Mutating a nanobody against an AbiEii/AbiGii family nucleotidyl transferase

The target was a nucleotidyl transferase of the AbiEii/AbiGii toxin family from Bacillota, possibly a single domain of it: MKVQSIERTLADKIFAICDYYLQDNITRHSRHLYDIYKLLPLVPLDDTFKNLILEVRNIRATSPICPSANPNISISKLLRQIVEKQSYKTDYDTLTIGLLDEKIPYNTAITALLEIIKSNIFE

The starting binder was a nanobody, numbered sequentially along the chain like the target: QVQLQESGGGLVQPGGSLRLSCAASGDVFDIYLIGWYRQSPGKQRELVATITNSGSKEHVYSVKGRFTISRENAKNAWYLQMNSLKPEDTGVYYCHAVLRTSPDSWGQGTQVTVSS

All structures and binding effects here are computed predictions, not measurements.

Variant 1. The binder's Thr52 (CDR2) was mutated to Asn and Val98 (CDR3) to Thr. They had packed against target Asn107 and Thr111, respectively. Together the mutations increased predicted affinity, and this became the baseline. Asn52 hydrogen-bonded to target Gln86 and Asn107, while Thr98 kept the Thr111 contact. Nearby, binder Thr50, Ser54 and Ser56 found new hydrogen bonds, though Ser56 lost one and Leu47 left target Pro105. A richer polar network probably helped, but neither mutation was tested alone.

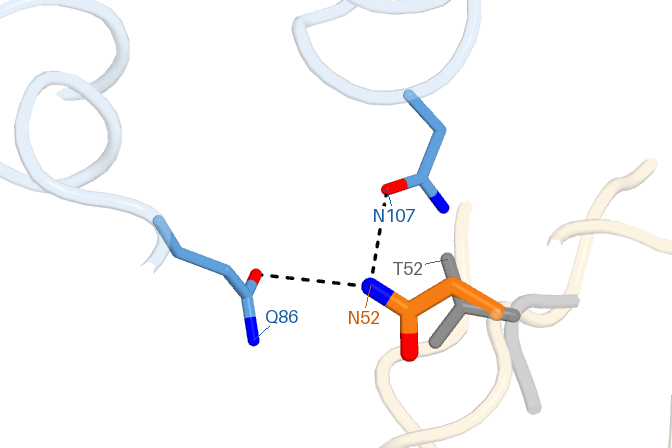
Thr52 to Asn with target Gln86 and Asn107, showing the old side chain in gray, the new one in orange and target residues in blue. Dashes in these pictures mark polar contacts in a single prediction; the description keeps to bonds found in a majority of the models.

Variant 2. Asp104 in CDR3, which formed a salt bridge with target Lys118, was mutated to Gln. This was predicted to make the nanobody bind far worse, and the baseline stood. No reliable complex emerged. Gln is both uncharged and one methylene longer, and this variant alone could not show which difference mattered.

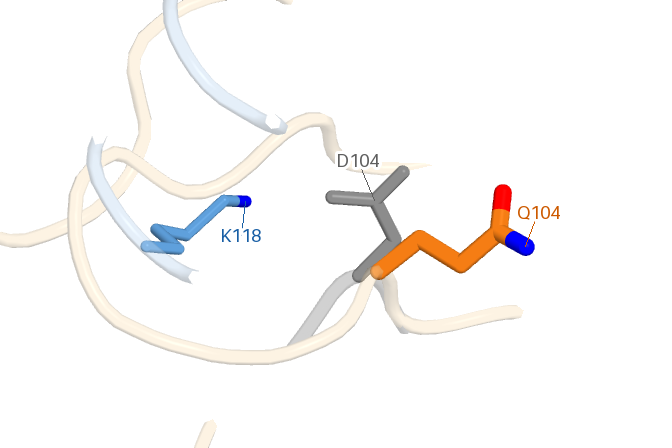
Asp104 to Gln, overlaid on the earlier design's pose, with target Lys118.

Variant 3. Leu33 (CDR1) was mutated to Val and Thr98 to Phe. Leu33 had rested on target Asn107, and Thr98 on Thr111. The modelled interaction was disfavoured, so neither was kept. Val33 still touched Asn107, Phe98 spread across target Thr111, Leu114 and Glu115, and two hydrogen bonds to the target backbone appeared elsewhere. These added contacts did not explain the decline.

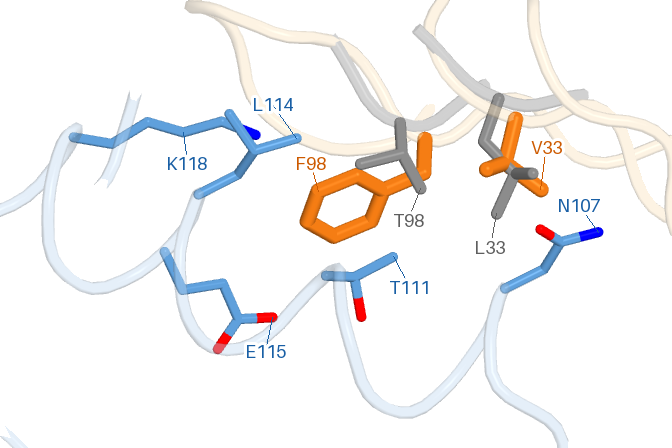
Thr98 to Phe and Leu33 to Val, with target Asn107, Thr111, Leu114, Glu115 and Lys118.

Variant 4. Leu33, on target Asn107, was mutated to Thr, and Ser56 (CDR2) to Glu. Ser56 had hydrogen-bonded to target Lys89 and, through its backbone, to Asn107. In predicted binding, the baseline held a large advantage and stayed. Glu56 made a salt bridge with Lys89, but Thr33 only grazed Asn107. Binder Thr50 lost its bond to Asn107, and Asn52 and Ser54 lost theirs to Gln86. The new ion pair apparently could not make up for a disrupted network.

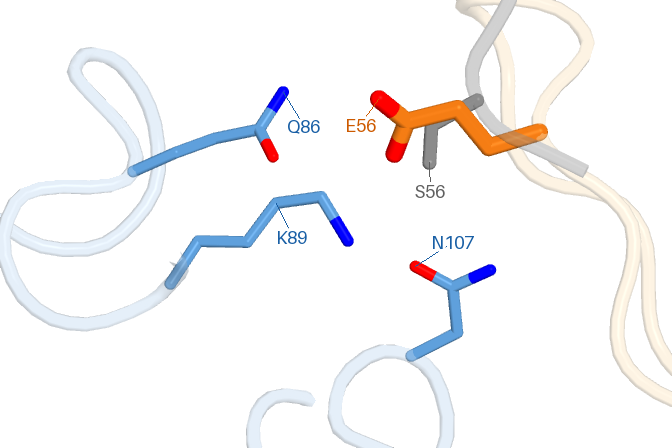
Ser56 to Glu with target Gln86, Lys89 and Asn107.

Variant 5. Leu33 was mutated to Tyr and Ser54 (CDR2) to Thr. The former had packed on target Asn107, and the latter had hydrogen-bonded to Gln86. The binder's predicted grip loosened greatly, and both were dropped. The complex could not be modelled with confidence. Position 33 may suit Leu in size and shape, although every replacement there came with a second mutation.

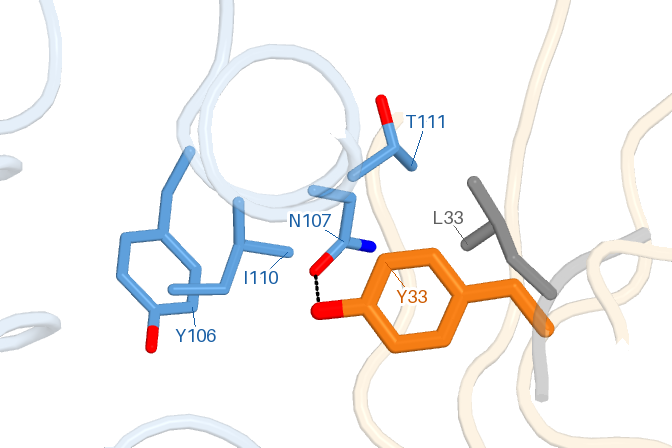
Leu33 to Tyr with target Tyr106, Asn107, Ile110 and Thr111.

Variant 6. Thr50 (CDR2), hydrogen-bonded to target Asn107, and Asp104, paired with target Lys118, were both mutated to Asn. This was an upgrade to predicted binding and became the baseline. Asn50 packed on Asn107 and hydrogen-bonded to both it and target Thr108, while Asn104 bonded to target Glu115 and Lys118. Binder Glu58 gained a bond to the target Tyr106 backbone, whereas Asn52 lost Gln86 and Ser56 lost Lys89. Each new amide bridged two residues, plausibly explaining the gain. Position 104 evidently could do without its charge, suggesting that Gln had been too long.

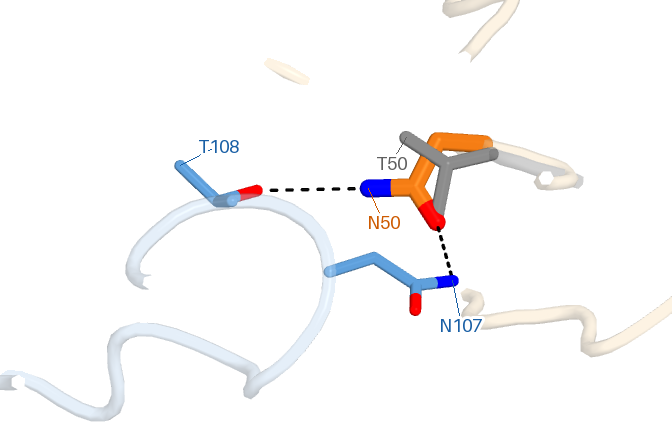
Thr50 to Asn with target Asn107 and Thr108.

Variant 7. Glu58 (CDR2) was mutated to Gly and Arg100 (CDR3) to Phe. Glu58 had packed on target Pro105 and Asn107 and bonded to the backbone of Tyr106 and Asn107, despite lying near the like-charged Asp93. Arg100 had a salt bridge with target Glu84. Computed affinity decreased, and the baseline was retained. Gly58 scarcely reached the target, and Phe100 lay against target Arg80. Losing the backbone bonds was a likely cost, though the lost salt bridge could have contributed.

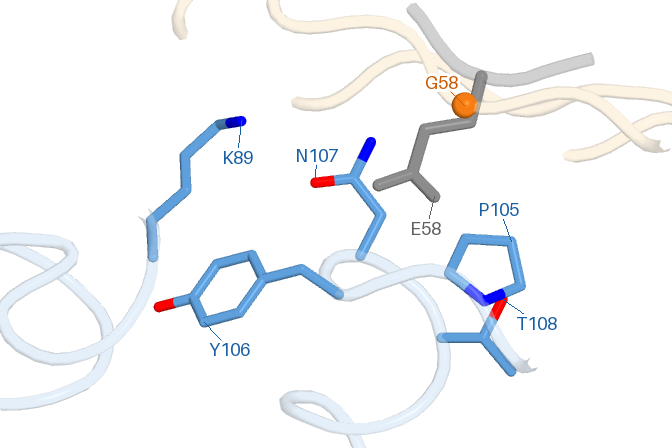
Glu58 to Gly with target Lys89, Pro105, Tyr106, Asn107 and Thr108.

Variant 8. Ser102 in CDR3, whose backbone hydrogen-bonded to target Lys118, was mutated to Glu. The nanobody was predicted to bind better, and Glu102 entered the baseline. The same backbone bond remained its only contact, so contacts did not account for the gain. Longer-range attraction between the carboxylate and Lys118 was one possibility.

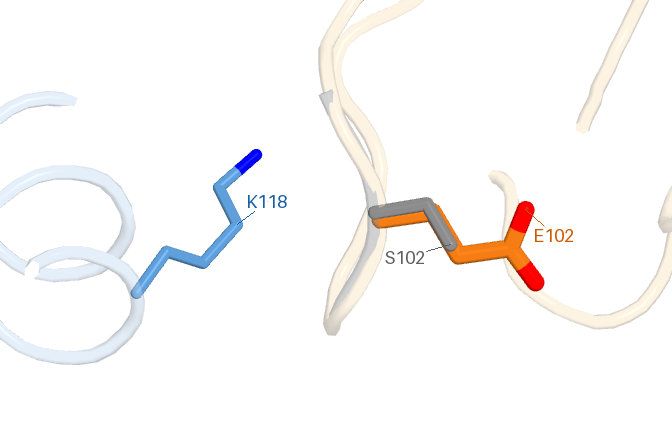
Ser102 to Glu with target Lys118.

Variant 9. Leu99 (CDR3) was mutated to Trp and Glu102 to Asp. Both had held target Lys118 through backbone hydrogen bonds. The interaction was predicted to be less favourable, and the baseline was unchanged. Both bonds survived, leaving no visible cause. The bulky indole or the shorter acid might have suited the loop less well.

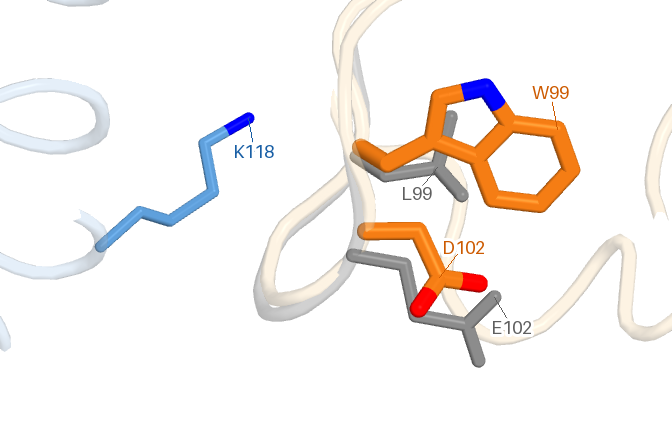
Leu99 to Trp and Glu102 to Asp, with target Lys118.

Variant 10. Glu58 was mutated to Ile and Glu102 to Trp. Glu58 had lain along target Pro105 to Asn107, and the Glu102 backbone had bonded to Lys118. The baseline won the comparison of predicted binding by a wide margin and was kept. The variant had no dependable docked structure. Ile cannot accept hydrogen bonds from the target backbone as Glu can, a plausible cause, though Trp102 may have shared the blame.

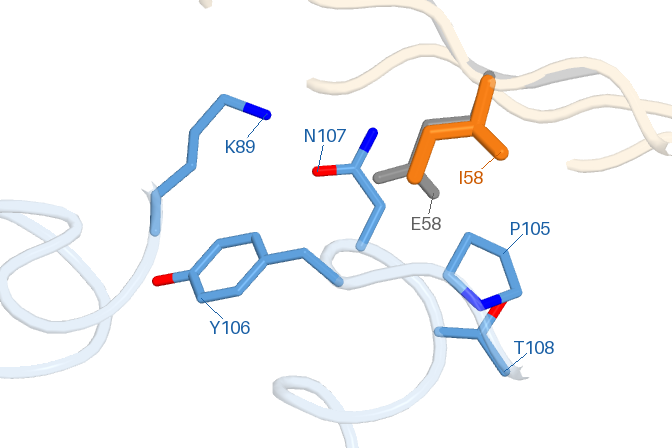
Glu58 to Ile, overlaid on the earlier design's pose, with target Lys89, Pro105, Tyr106, Asn107 and Thr108.

Variant 11. Asn50 and Asn52 were both returned to Thr. Each had packed on and hydrogen-bonded to target Asn107, and Asn50 had also bonded to Thr108. The modelled grip became much looser, so both Asn residues stayed. Thr50 hardly touched the target and Thr52 offered only packing. New contacts elsewhere, including a salt bridge from binder Glu58 to target Lys89, did not compensate. The longer reach of the amides probably mattered.

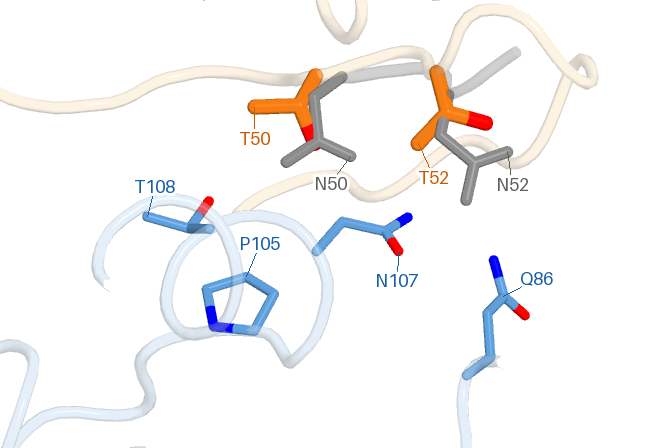
Asn50 to Thr and Asn52 to Thr, with target Gln86, Pro105, Asn107 and Thr108.

Variant 12. In CDR3, Arg100 was mutated to Trp and Thr101 to Ile. Arg100 had paired with target Glu84, while Thr101 had only brushed Arg80 and Lys118. The change was roughly neutral for predicted binding and was not adopted. Trp100 covered target Arg80, Val83, Glu84 and Leu114, and Ile101 remained peripheral. Broad packing may have stood in for the salt bridge.

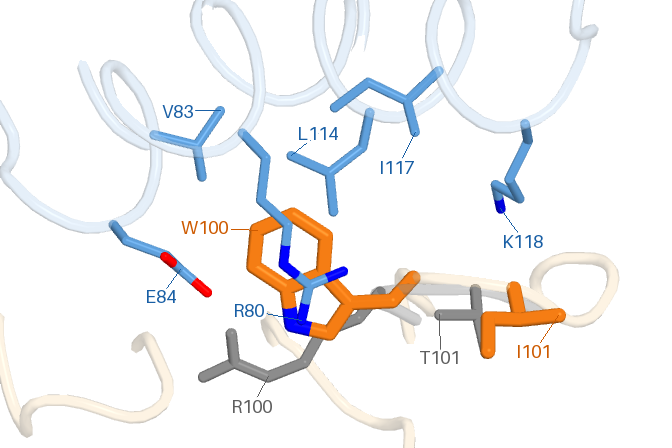
Arg100 to Trp and Thr101 to Ile, with target Arg80, Val83, Glu84, Leu114, Ile117 and Lys118.

Variant 13. Tyr32 (CDR1) was mutated to Leu and Glu58 to Asn. Tyr32 had covered target Val83, Ile110 and Leu114, and Glu58 had bonded to the backbone of Tyr106 and Asn107. Predicted affinity fell sharply, and the baseline stood. No trustworthy binding mode was found. Leu might have underfilled the hydrophobic patch, or Asn might have fallen short of the backbone.

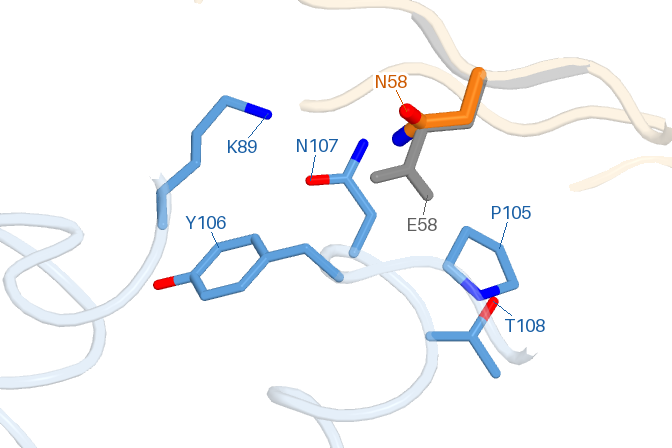
Glu58 to Asn, overlaid on the earlier design's pose, with target Lys89, Pro105, Tyr106, Asn107 and Thr108.

Variant 14. Asn52, which packed on and hydrogen-bonded to target Asn107, was mutated to Asp. The nanobody was expected to bind far worse, and Asn52 was retained. Asp52 made only glancing contact with target Gln86 and Asn107, while binder Asn50 lost its packing on Asn107 and Ser56 its backbone bond there. Asp has nearly the shape of Asn but is charged and lacks a side-chain donor, so the site probably needed the neutral amide.

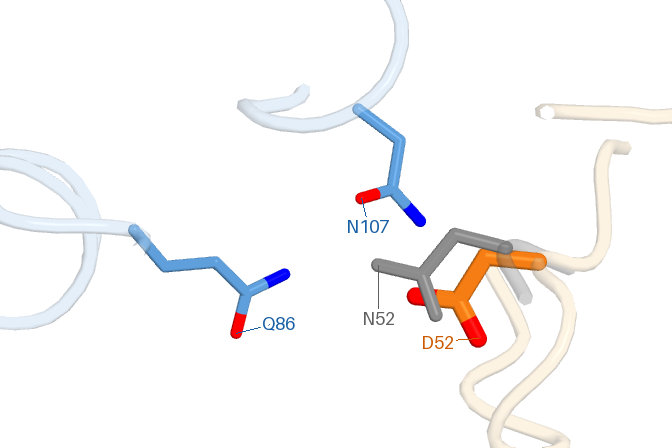
Asn52 to Asp with target Gln86 and Asn107.

Variant 15. Ser54 was mutated to Gln and Thr101 to Asp. By this point Ser54 only skimmed target Gln86, and Thr101 was similarly marginal at Arg80 and Lys118. The computed interaction was favoured, making this the baseline. Gln54 packed on Gln86 and hydrogen-bonded to it and to the target Glu84 backbone. Asp101 formed a salt bridge with Arg80, and binder Glu58 added packing on target Tyr106. Two nearly idle positions had gained partners, and either or both could have brought the benefit.

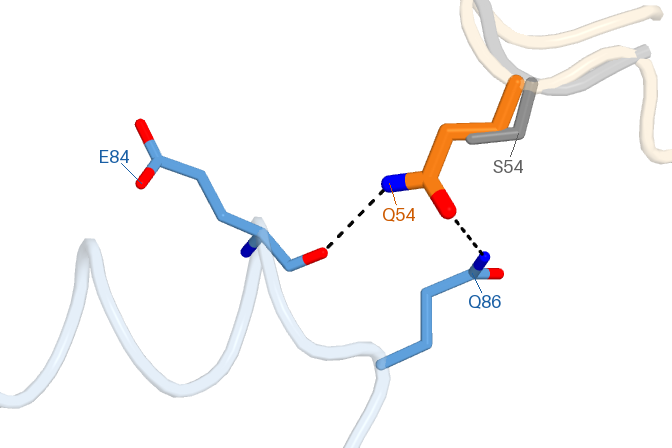
Ser54 to Gln with target Glu84 and Gln86.

Variant 16. Asn52, now bonded to target Gln86 and Asn107, was mutated to Thr, and Thr98, packed on Thr111, to Asp. Predicted binding strongly favoured the baseline, which remained. The variant could not be placed reliably on the target. Losing the amide at 52 fitted the earlier pattern, and an acid near target Leu114 and Glu115 may have added a penalty.

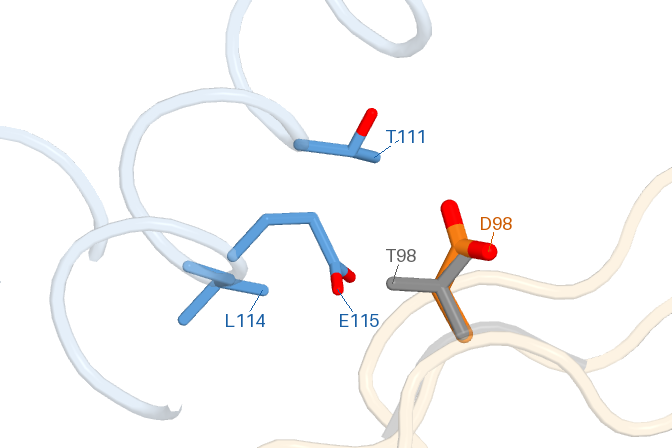
Thr98 to Asp, overlaid on the earlier design's pose, with target Thr111, Leu114 and Glu115.

Variant 17. Arg100, which paired with target Glu84 but sat near the like-charged Arg80, was mutated to Met. The predicted grip stayed about as it was, and the baseline was kept. Met100 packed on target Leu114. That packing and relief from repulsion may have offset the lost salt bridge.

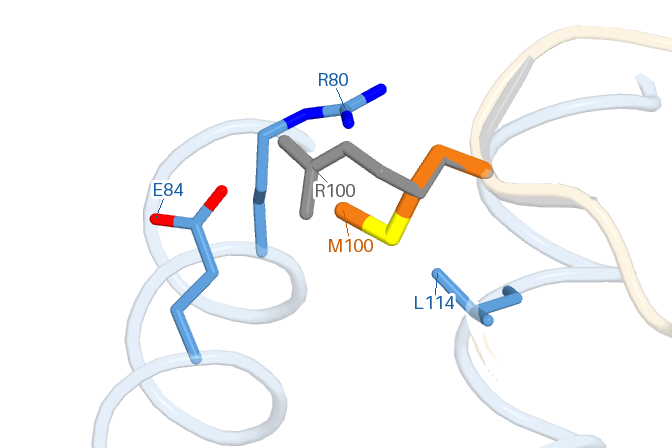
Arg100 to Met with target Arg80, Glu84 and Leu114.

The best design was variant 15, with a confidently modelled interface and far better predicted binding than the start. It carried Asn50, Asn52, Gln54, Thr98, Asp101, Glu102 and Asn104: QVQLQESGGGLVQPGGSLRLSCAASGDVFDIYLIGWYRQSPGKQRELVANINNQGSKEHVYSVKGRFTISRENAKNAWYLQMNSLKPEDTGVYYCHATLRDEPNSWGQGTQVTVSS

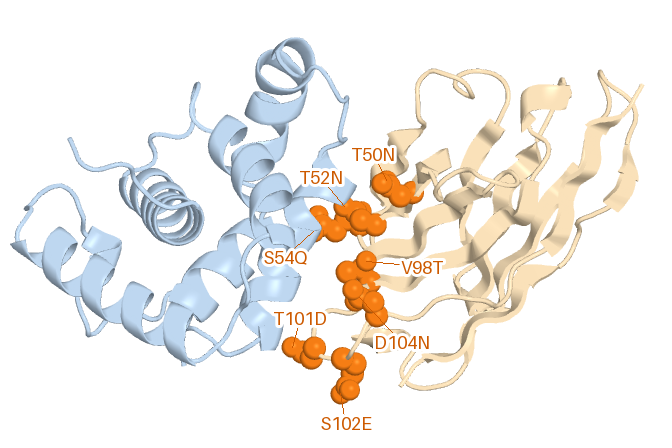
The final complex, with the target in pale blue, the binder in pale orange and side chains that differ from the start as orange spheres.

Against this target, the predictions favoured a polar CDR2 network centred on target Asn107. Binder Asn50 and Asn52 linked it to target Thr108 and Gln86, Gln54 reached Gln86 and the Glu84 backbone, and Ser56 bonded to Lys89 and Asn107. Glu58 held the backbone of target Tyr106 and Asn107. In CDR1, they supported keeping aromatic Tyr32 on the target's hydrophobic patch and Leu33 on Asn107.

In CDR3, they favoured a small, uncharged residue at 98 against target Thr111, Asp101 facing Arg80, Glu102 near Lys118, and Asn104 bridging Glu115 and Lys118. Position 100 was permissive, with Met or Trp (alongside Ile101) about matching Arg.

The clearest things to avoid, each tested alone, were Asp at 52 and Gln at 104. Paired mutations also argued against Thr at 50 and 52, replacing Tyr32, Leu33 or Glu58, and Phe or Asp at 98. Extra packing or a new salt bridge did not guarantee better predicted binding, especially when the bonds around target Asn107 were lost.